# A nanobody interface with a colicin D immunity domain protein

The target was a colicin D immunity protein domain-containing protein from the Rhizobium/Agrobacterium group, possibly represented here by a single domain.

Target sequence: MKKIDDLIASVQSIHGRYAAGRMERETVREWVLGLGGYPSPFAEALAIAMDWFRGKHDLDAEDLKTRDLAVLKAIAEAAET

Starting nanobody (VHH): QVQLVESGGGLVQAGDSLRLSCAASGRTAEIWTMAWFRQAPGKEREFVAAISWYNDNTYYADSVRGRFTISKDNAKNTVNLRMNSLKSEDTAIYYCAAGGGVRPLYLVTEGTVDYWGQGTQVTVSS

Modelled complex:
Amino acid sequence: MKKIDDLIASVQSIHGRYAAGRMERETVREWVLGLGGYPSPFAEALAIAMDWFRGKHDLDAEDLKTRDLAVLKAIAEAAET
Amino acid sequence: QVQLVESGGGLVQAGDSLRLSCAASGRTAEIWTMAWFRQAPGKEREFVAAISWYNDNTYYADSVRGRFTISKDNAKNTVNLRMNSLKSEDTAIYYCAAGGGVRPLYLVTEGTVDYWGQGTQVTVSS
Repeated sequence: MKKIDDLIASVQSIHGRYAAGRMERETVREWVLGLGGYPSPFAEALAIAMDWFRGKHDLDAEDLKTRDLAVLKAIAEAAET
Repeated sequence: QVQLVESGGGLVQAGDSLRLSCAASGRTAEIWTMAWFRQAPGKEREFVAAISWYNDNTYYADSVRGRFTISKDNAKNTVNLRMNSLKSEDTAIYYCAAGGGVRPLYLVTEGTVDYWGQGTQVTVSS
């Protein structure tokens, strides 16, 4: 519970700062790729986010950011399936 | 808003193949999942197949696995369903569906769909 609450709080903070233009994408990417050790349903949301951030995407910056924010939001909301 | 338009339905004989297509238009940038559902007369609408918009992952209902293939063309914002070895029990209205929620494909349900197409009739005669 405490570990999960910390994850949710952290991803919400990163989401907010990234959305506001106060965090570089590479910092967000490095943070996501450093995560691990979470149970379902968070493990599944993280796997999707990690696959997304590992991938190369031919999108303009606005679309890329929109999708980045969507995968972050999904981690925070994983238990609400 | 997102609009979904299905095409390719029709009357075929058991054992035939048929290809459905779905064109997405409007604000498609937030679509993460495209799917097909179907509804036979007197039955609830059921999941058929889903595809992830950001990679090539797919997921199929057990009743169609091995016979149906979902595919996409991101450049044209289209999703296709190739249906082989059709059976009378495949007779249904087939609906294109789209969702913006990021989730594993096995969790795609009617309740996770944000946009529906109007449906296209597939009728398989024996």

The site was largely helical. In the binder's first antigen-binding loop, CDR1, Trp32 lay against target Trp52, Arg67 and Val71. CDR2 met target Ile48, Asp51 and Trp52, while CDR3 covered a nonpolar patch around target Ala74.

All structures and binding outcomes described here were computed, and none was measured. Numbering is sequential along each chain, and residues belong to the binder unless assigned to the target.

## The hydrophobic centre and its borders

The first mutant combined Leu107Arg and Glu110Asp in CDR3. Leu107 had grazed target Thr81, and Glu110 had no stable contact. The result was a looser predicted binder than the starting design. It could not be placed reliably on the target, so no contacts explained the loss.

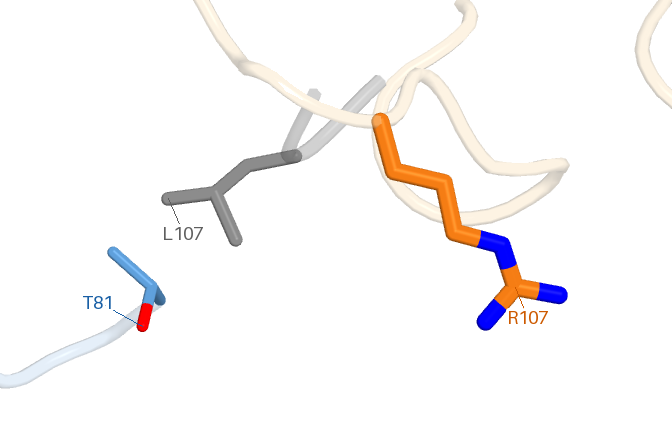
Leu107Arg overlaid on the earlier pose near target Thr81, with the old side chain gray, the new one orange and the target blue. The close-ups each come from a single predicted structure, whose polar contacts are dashed; the discussion ignores those that don't recur across predictions.

Ile31Glu, Trp32Phe and Tyr106Lys came next. Ile31 had a backbone hydrogen bond to target Arg67, Trp32 lay against target Trp52, Arg67 and Val71, and Tyr106 brushed target Glu44. These substitutions made the modelled binder stick less tightly. Its position was uncertain, but a smaller ring may have underfilled the tryptophan's space.

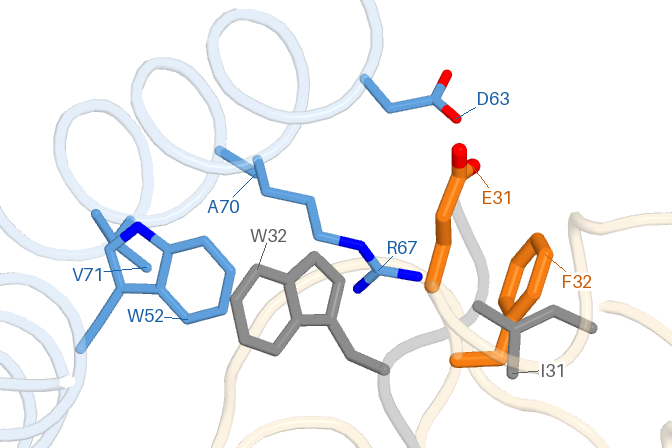
Trp32Phe and Ile31Glu overlaid on the earlier pose, with target Trp52, Arg67 and Val71.

Thr28Leu, Asn55Thr, Arg103Lys and Pro104Met spanned all three loops. Thr28 and Arg103 had skimmed target Arg67 and Ile48 respectively, Asn55 hydrogen-bonded to target Asp51, and Pro104 rested on target Glu44 and Ile48. This mutant was predicted to bind more weakly. No dependable pose emerged, perhaps because removing the proline loosened CDR3.

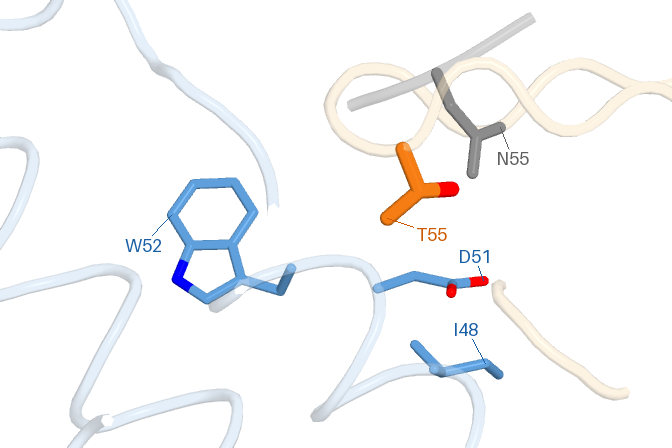
Asn55Thr beside target Ile48, Asp51 and Trp52.

Ala29Arg, Glu30Asp and Pro104Phe altered two neighbours of target Arg67, the first backbone-bonded and the second marginal, along with the proline on target Glu44 and Ile48. When they were introduced, computed binding declined. The complex was unresolved, though the bulk added at positions 29 and 104 may have fitted poorly.

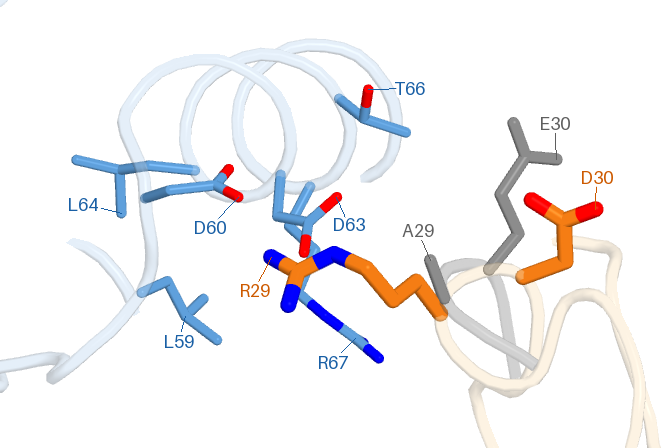
Ala29Arg and Glu30Asp overlaid on the earlier pose, with target Asp63, Thr66 and Arg67.

Tyr54Ile replaced a CDR2 ring lying on target Ile48 and Trp52, while Glu30Asp, Tyr106Asp and Leu107Met changed residues grazing target Arg67, Glu44 and Thr81. The resulting binder was predicted to be about as tight as the starting design, which was retained. In a shifted pose, Ile54 met target Ile48, Asp51 and Trp52. New packing by Asn55 and Arg103 may have offset contacts lost by Val102 and Pro104.

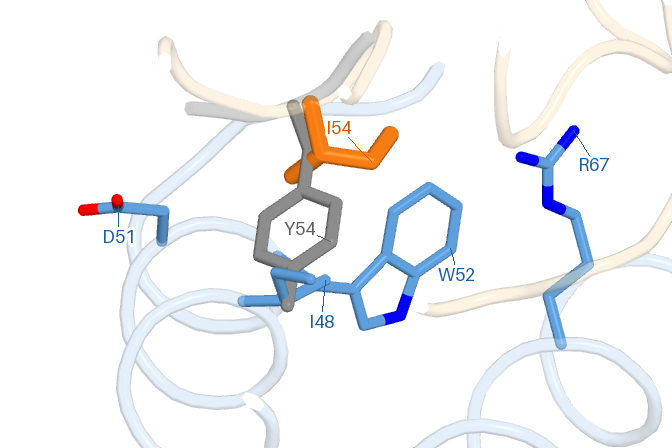
Tyr54Ile with target Ile48, Asp51 and Trp52, the old binder overlaid on the new pose.

Arg103Pro and Tyr106Phe changed CDR3 residues in faint contact with target Ile48 and Glu44. Put simply, the pair made the modelled binder hold less tightly. No clear placement was found, and the added proline may have distorted the loop.

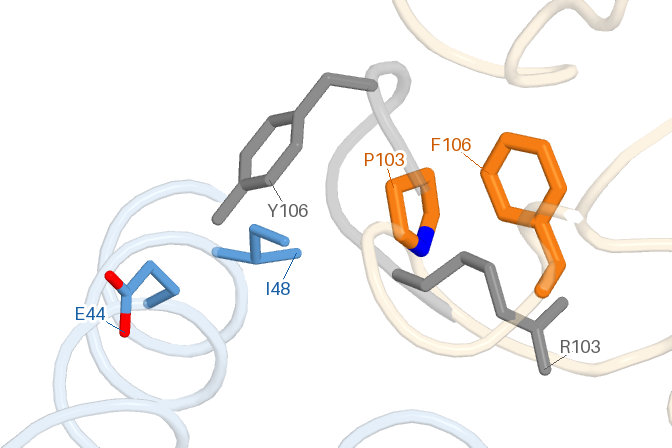
Arg103Pro and Tyr106Phe near target Glu44 and Ile48.

Ile31Ser, Val102Pro and Pro104Glu affected a backbone partner of target Arg67, the valine on target Ile48, Ala70, Val71 and Ala74, and the proline on target Glu44 and Ile48. Predicted binding was weaker. The pose was undetermined, although a carboxylate would plausibly be unwelcome beside target Glu44.

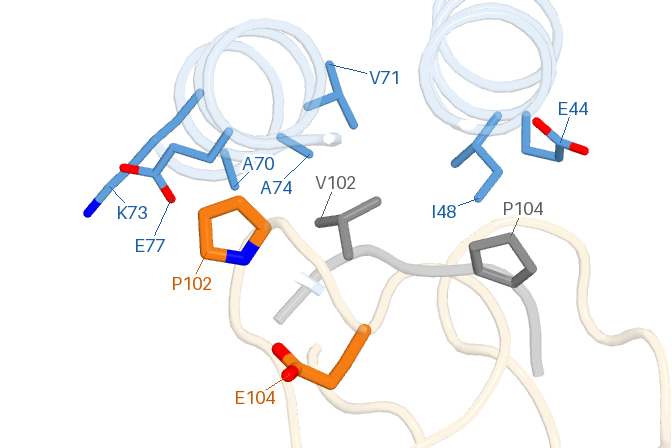
Val102Pro and Pro104Glu overlaid on the earlier pose, with target Glu44, Ile48, Val71 and Ala74.

Ala29Leu and Ile31Pro replaced both CDR1 residues with backbone bonds to target Arg67. With these in place, computed binding fell. No trustworthy complex resulted, possibly because proline restricted the backbone geometry those bonds required.

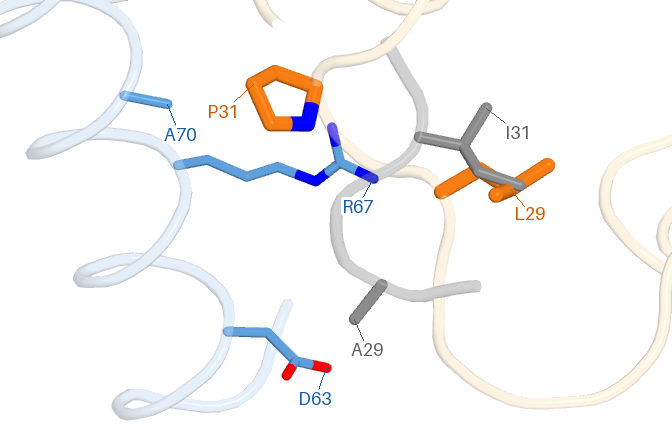
Ala29Leu and Ile31Pro overlaid on the earlier pose, with target Asp63, Arg67 and Ala70.

Ala29Ser and Val102Leu changed a backbone partner of target Arg67 and the valine on the nonpolar patch. The product was a looser predicted binder than the best design so far. Its orientation remained uncertain, but leucine may have been too long to sit close against the helix.

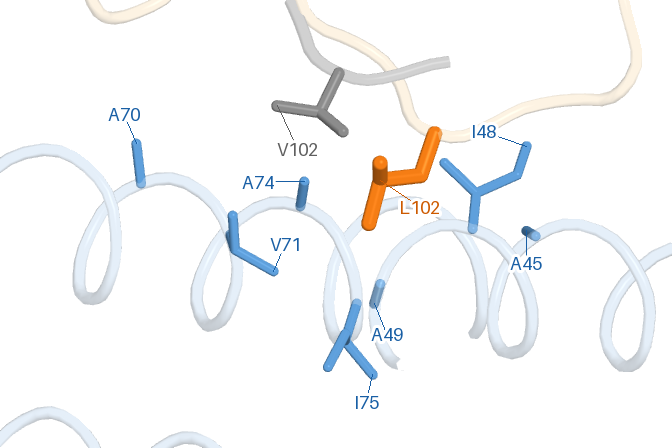
Val102Leu among target Ile48, Ala70, Val71 and Ala74.

Tyr54Phe removed the hydroxyl from the ring on target Ile48 and Trp52, while Tyr106Glu and Leu107Gly changed residues brushing target Glu44 and Thr81. Together they weakened the modelled grip. Without a reliable pose, repulsion between Glu106 and target Glu44 remained only a possibility.

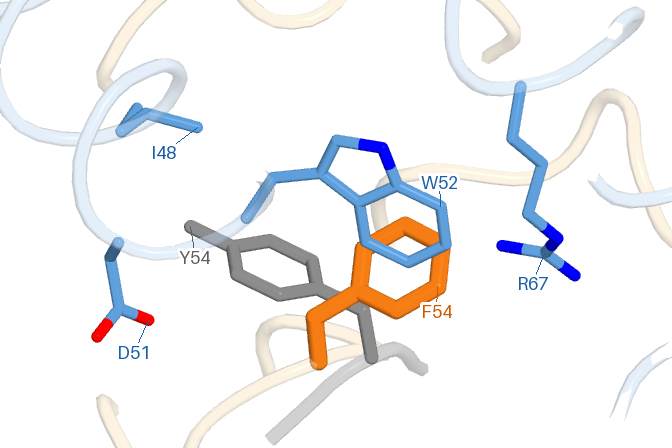
Tyr54Phe beside target Ile48, Asp51 and Trp52.

Ala29Gly, Asn55Val and Leu107Phe replaced hydrogen-bond partners of target Arg67 and Asp51 and a marginal neighbour of target Thr81. This mutant was expected to bind more weakly. It had no convincing placement, leaving the cause unclear.

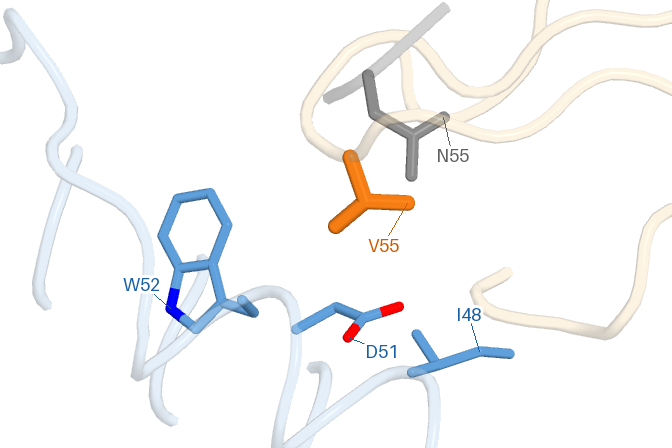
Asn55Val beside target Ile48, Asp51 and Trp52.

## CDR3 and the edge of the site

Gly99Gln and Leu107Arg changed a glycine without stable contacts and the leucine grazing target Thr81. When they entered the starting design, predicted binding improved greatly, and both were carried forward. Arg107 hydrogen-bonded to target Thr81, and Trp32 gained target Ile48 as Tyr54 lost it. Backbone bonding to target Arg67 passed from Ala29 and Ile31 to Gly100. Arginine's long polar side chain probably suited this edge, but it had fared worse alongside Glu110Asp, so Gln99, despite making no stable contact, may have helped by reshaping CDR3.

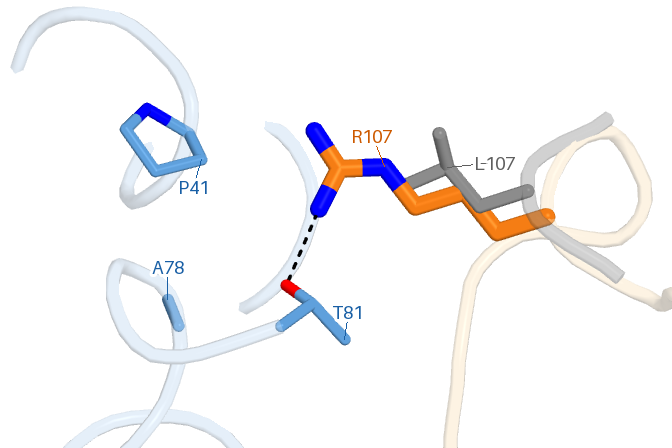
Leu107Arg with target Pro41, Ala78 and Thr81.

Gly101Lys, Glu110Asp and Val113Ala altered CDR3 residues with no lasting target contact. The result was a far looser predicted binder than the best design so far. It adopted a different pose, with Lys101 only brushing target Thr81. Glu110Asp had now appeared in two unfavourable mutants and might have disturbed the loop, though it was not tested alone.

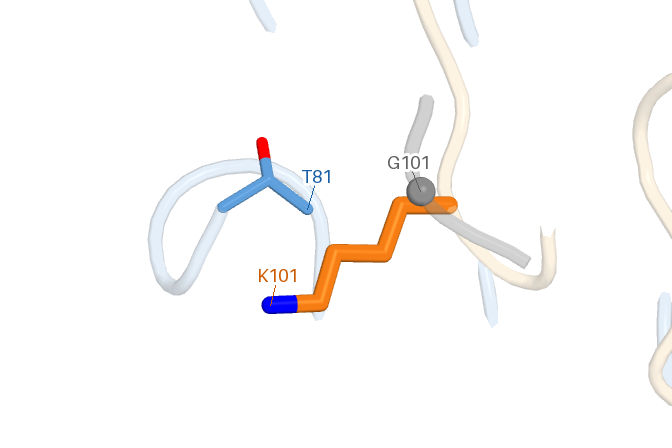
Gly101Lys near target Thr81, the old binder overlaid on the new pose.

Asn57Asp, Gly101Lys, Arg103Leu and Tyr106Arg followed. The first two positions had no stable contacts, while Arg103 and Tyr106 skimmed target Ile48 and Glu44. The set made the modelled binder stick more tightly, and all four were kept. Lys101 and Arg106 formed salt bridges with target Glu77 and Glu44 respectively, Leu103 lay against target Thr81, and Tyr54 gained target Arg67. Charge complementarity was the likely benefit, although the preceding mutant showed that Lys101 did not guarantee a gain.

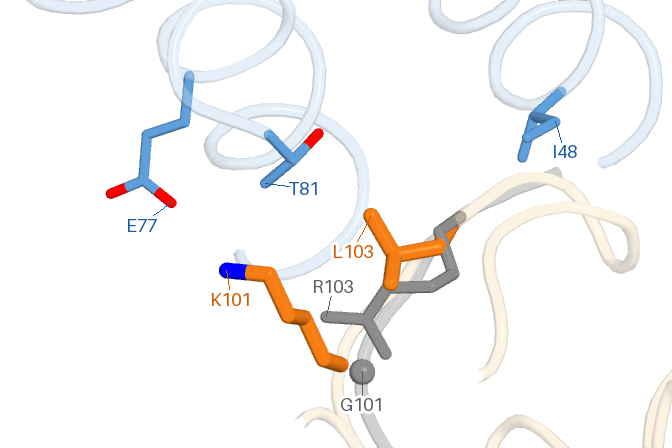
Arg103Leu and Gly101Lys with target Ile48, Glu77 and Thr81.

## The loops around target Trp52 and Arg67

Trp53Leu and Asp56Gly changed CDR2 residues that had no persistent contact with the target. This mutant was predicted to bind far more weakly. Neither new residue engaged the target, yet Tyr54 lost target Leu59, and the hydrogen bonds from Asn55 and Gly100 to target Asp51 and Arg67 disappeared. Although Val102 regained target Ile48, the pattern suggested a loss of internal support for the loops.

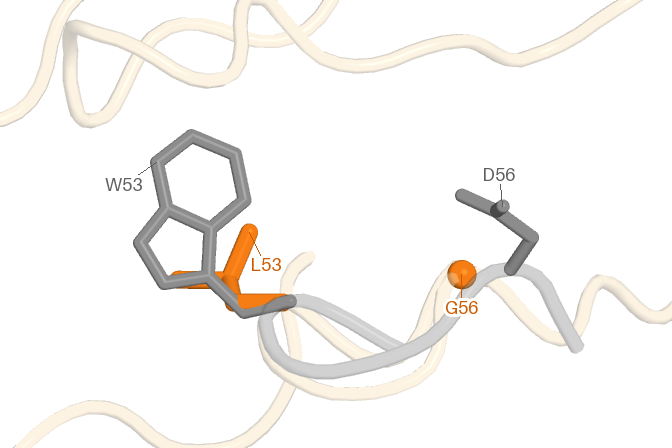
Trp53Leu and Asp56Gly, with no target residue close enough to be drawn.

Glu30Ser, Asp56Gly and Val113Ala replaced a residue grazing target Arg67 and two without stable contacts. On their introduction, computed binding held roughly steady, and they were not kept. Ser30 gained a backbone hydrogen bond to target Arg67 without evident net benefit. The tolerance of Asp56Gly here pointed to Trp53Leu as the likelier cause of the preceding loss.

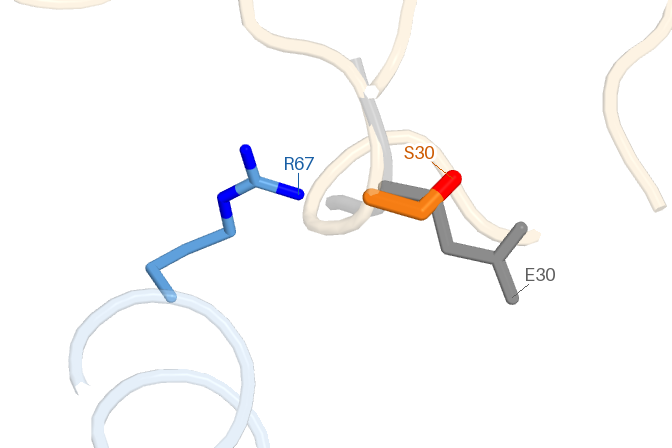
Glu30Ser beside target Arg67.

Trp32Lys, Val102Phe, Arg106Asn and Arg107Ser were tested together. Trp32 had covered target Trp52, Arg67 and Val71, and Val102 target Ala70, Val71 and Ala74. The arginines had bonded to target Glu44 and the backbone of target Thr81. The resulting binder was predicted to be far looser. No credible pose remained, plausibly because charge and bulk entered the hydrophobic centre while polar bonds were removed from its edge.

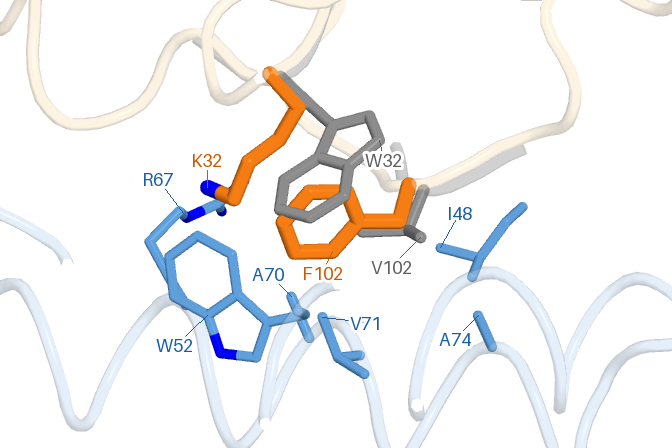
Val102Phe and Trp32Lys overlaid on the earlier pose, with target Trp52, Arg67, Val71 and Ala74.

Glu30Leu, Asn55Gly and Gly100Ala involved every loop. Glu30 had brushed target Arg67, Asn55 hydrogen-bonded to target Asp51, and Gly100 had a backbone bond to target Arg67. These substitutions tightened the modelled hold, and all were adopted. Leu30 and Ala100 both made backbone bonds to target Arg67, and Arg27 gained a salt bridge with target Asp63. The bond to target Asp51 was lost, as was the packing of Trp32 on target Arg67. Removing an acid near target Asp63 or stiffening CDR3 with alanine may have helped, but the effects were not separated.

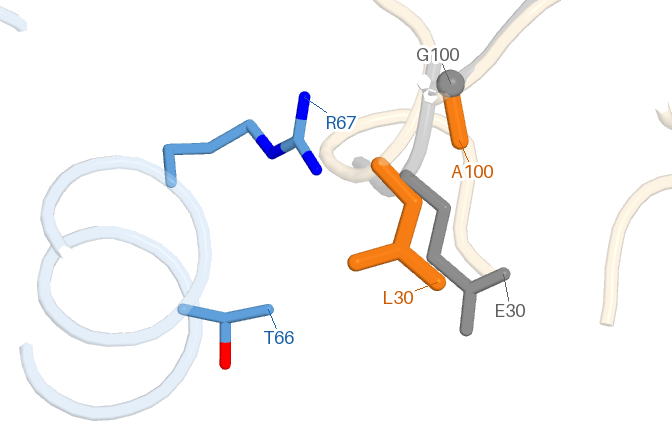
Glu30Leu and Gly100Ala with target Thr66 and Arg67.

Tyr54Arg and Leu103Phe replaced the ring on target Trp52 and Leu59 and a leucine that by then only grazed target Ile48. This mutant was predicted to bind much more weakly than the best design so far. Arg54 hydrogen-bonded to target His57 and Phe103 met target Thr81, but the pose shifted. Arg27 lost its salt bridge, and backbone bonding to target Arg67 reverted to Ala29 and Ile31. The new contacts apparently did not compensate for the lost packing and displaced loops.

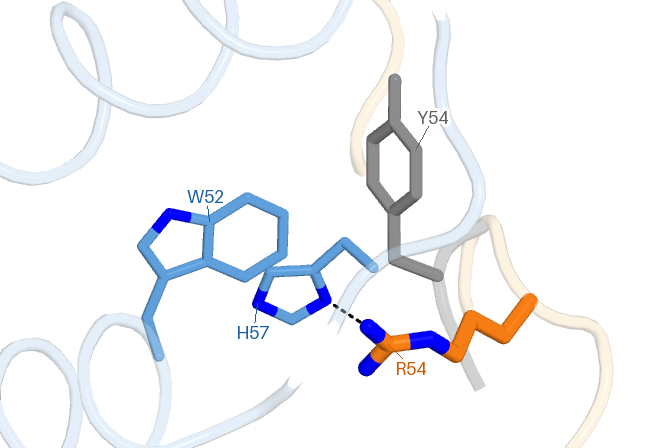
Tyr54Arg with target Trp52 and His57, the old binder overlaid on the new pose.

## The interface as a whole

The best design overall carried Glu30Leu, Asn55Gly, Asn57Asp, Gly99Gln, Gly100Ala, Gly101Lys, Arg103Leu, Tyr106Arg and Leu107Arg. Its interface was modelled with confidence, and its predicted binding was far better than that of the starting design.

Final sequence: QVQLVESGGGLVQAGDSLRLSCAASGRTALIWTMAWFRQAPGKEREFVAAISWYGDDTYYADSVRGRFTISKDNAKNTVNLRMNSLKSEDTAIYYCAAQAKVLPLRRVTEGTVDYWGQGTQVTVSS

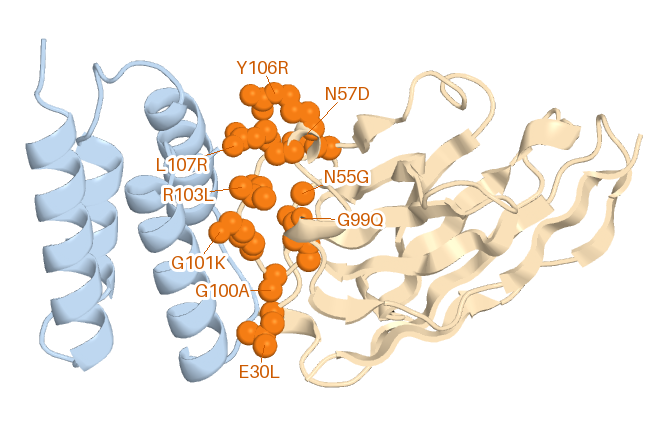
The final complex, with the target pale blue, the binder pale orange and the substituted side chains as orange spheres.

The predictions favoured a hydrophobic centre: a large aromatic at position 32 against target Ile48, Trp52 and Val71, a compact valine at 102 on target Ala70, Val71 and Ala74, and proline at 104 on target Ile48. Position 54 suited a side chain able to pack on target Trp52, with tyrosine retained and isoleucine tolerated in one combination.

Around this centre they favoured basic side chains, with Arg27, Lys101 and Arg106 facing target Asp63, Glu77 and Glu44, together with backbone bonds from positions 30 and 100 to target Arg67. Gln99 and Arg107 were favoured as a pair, although neither was among the final principal contacts.

Mutants that introduced charge at 32 or 54, enlarged Val102, replaced Pro104 or added prolines to the loops were disfavoured. So were those altering Trp53 or Glu110, despite their lack of stable target contacts. Because every mutant combined substitutions, these preferences were inferred from groups of changes, and they pointed to preserving the nonpolar centre and loop shape while matching the target's acidic rim with positive charge.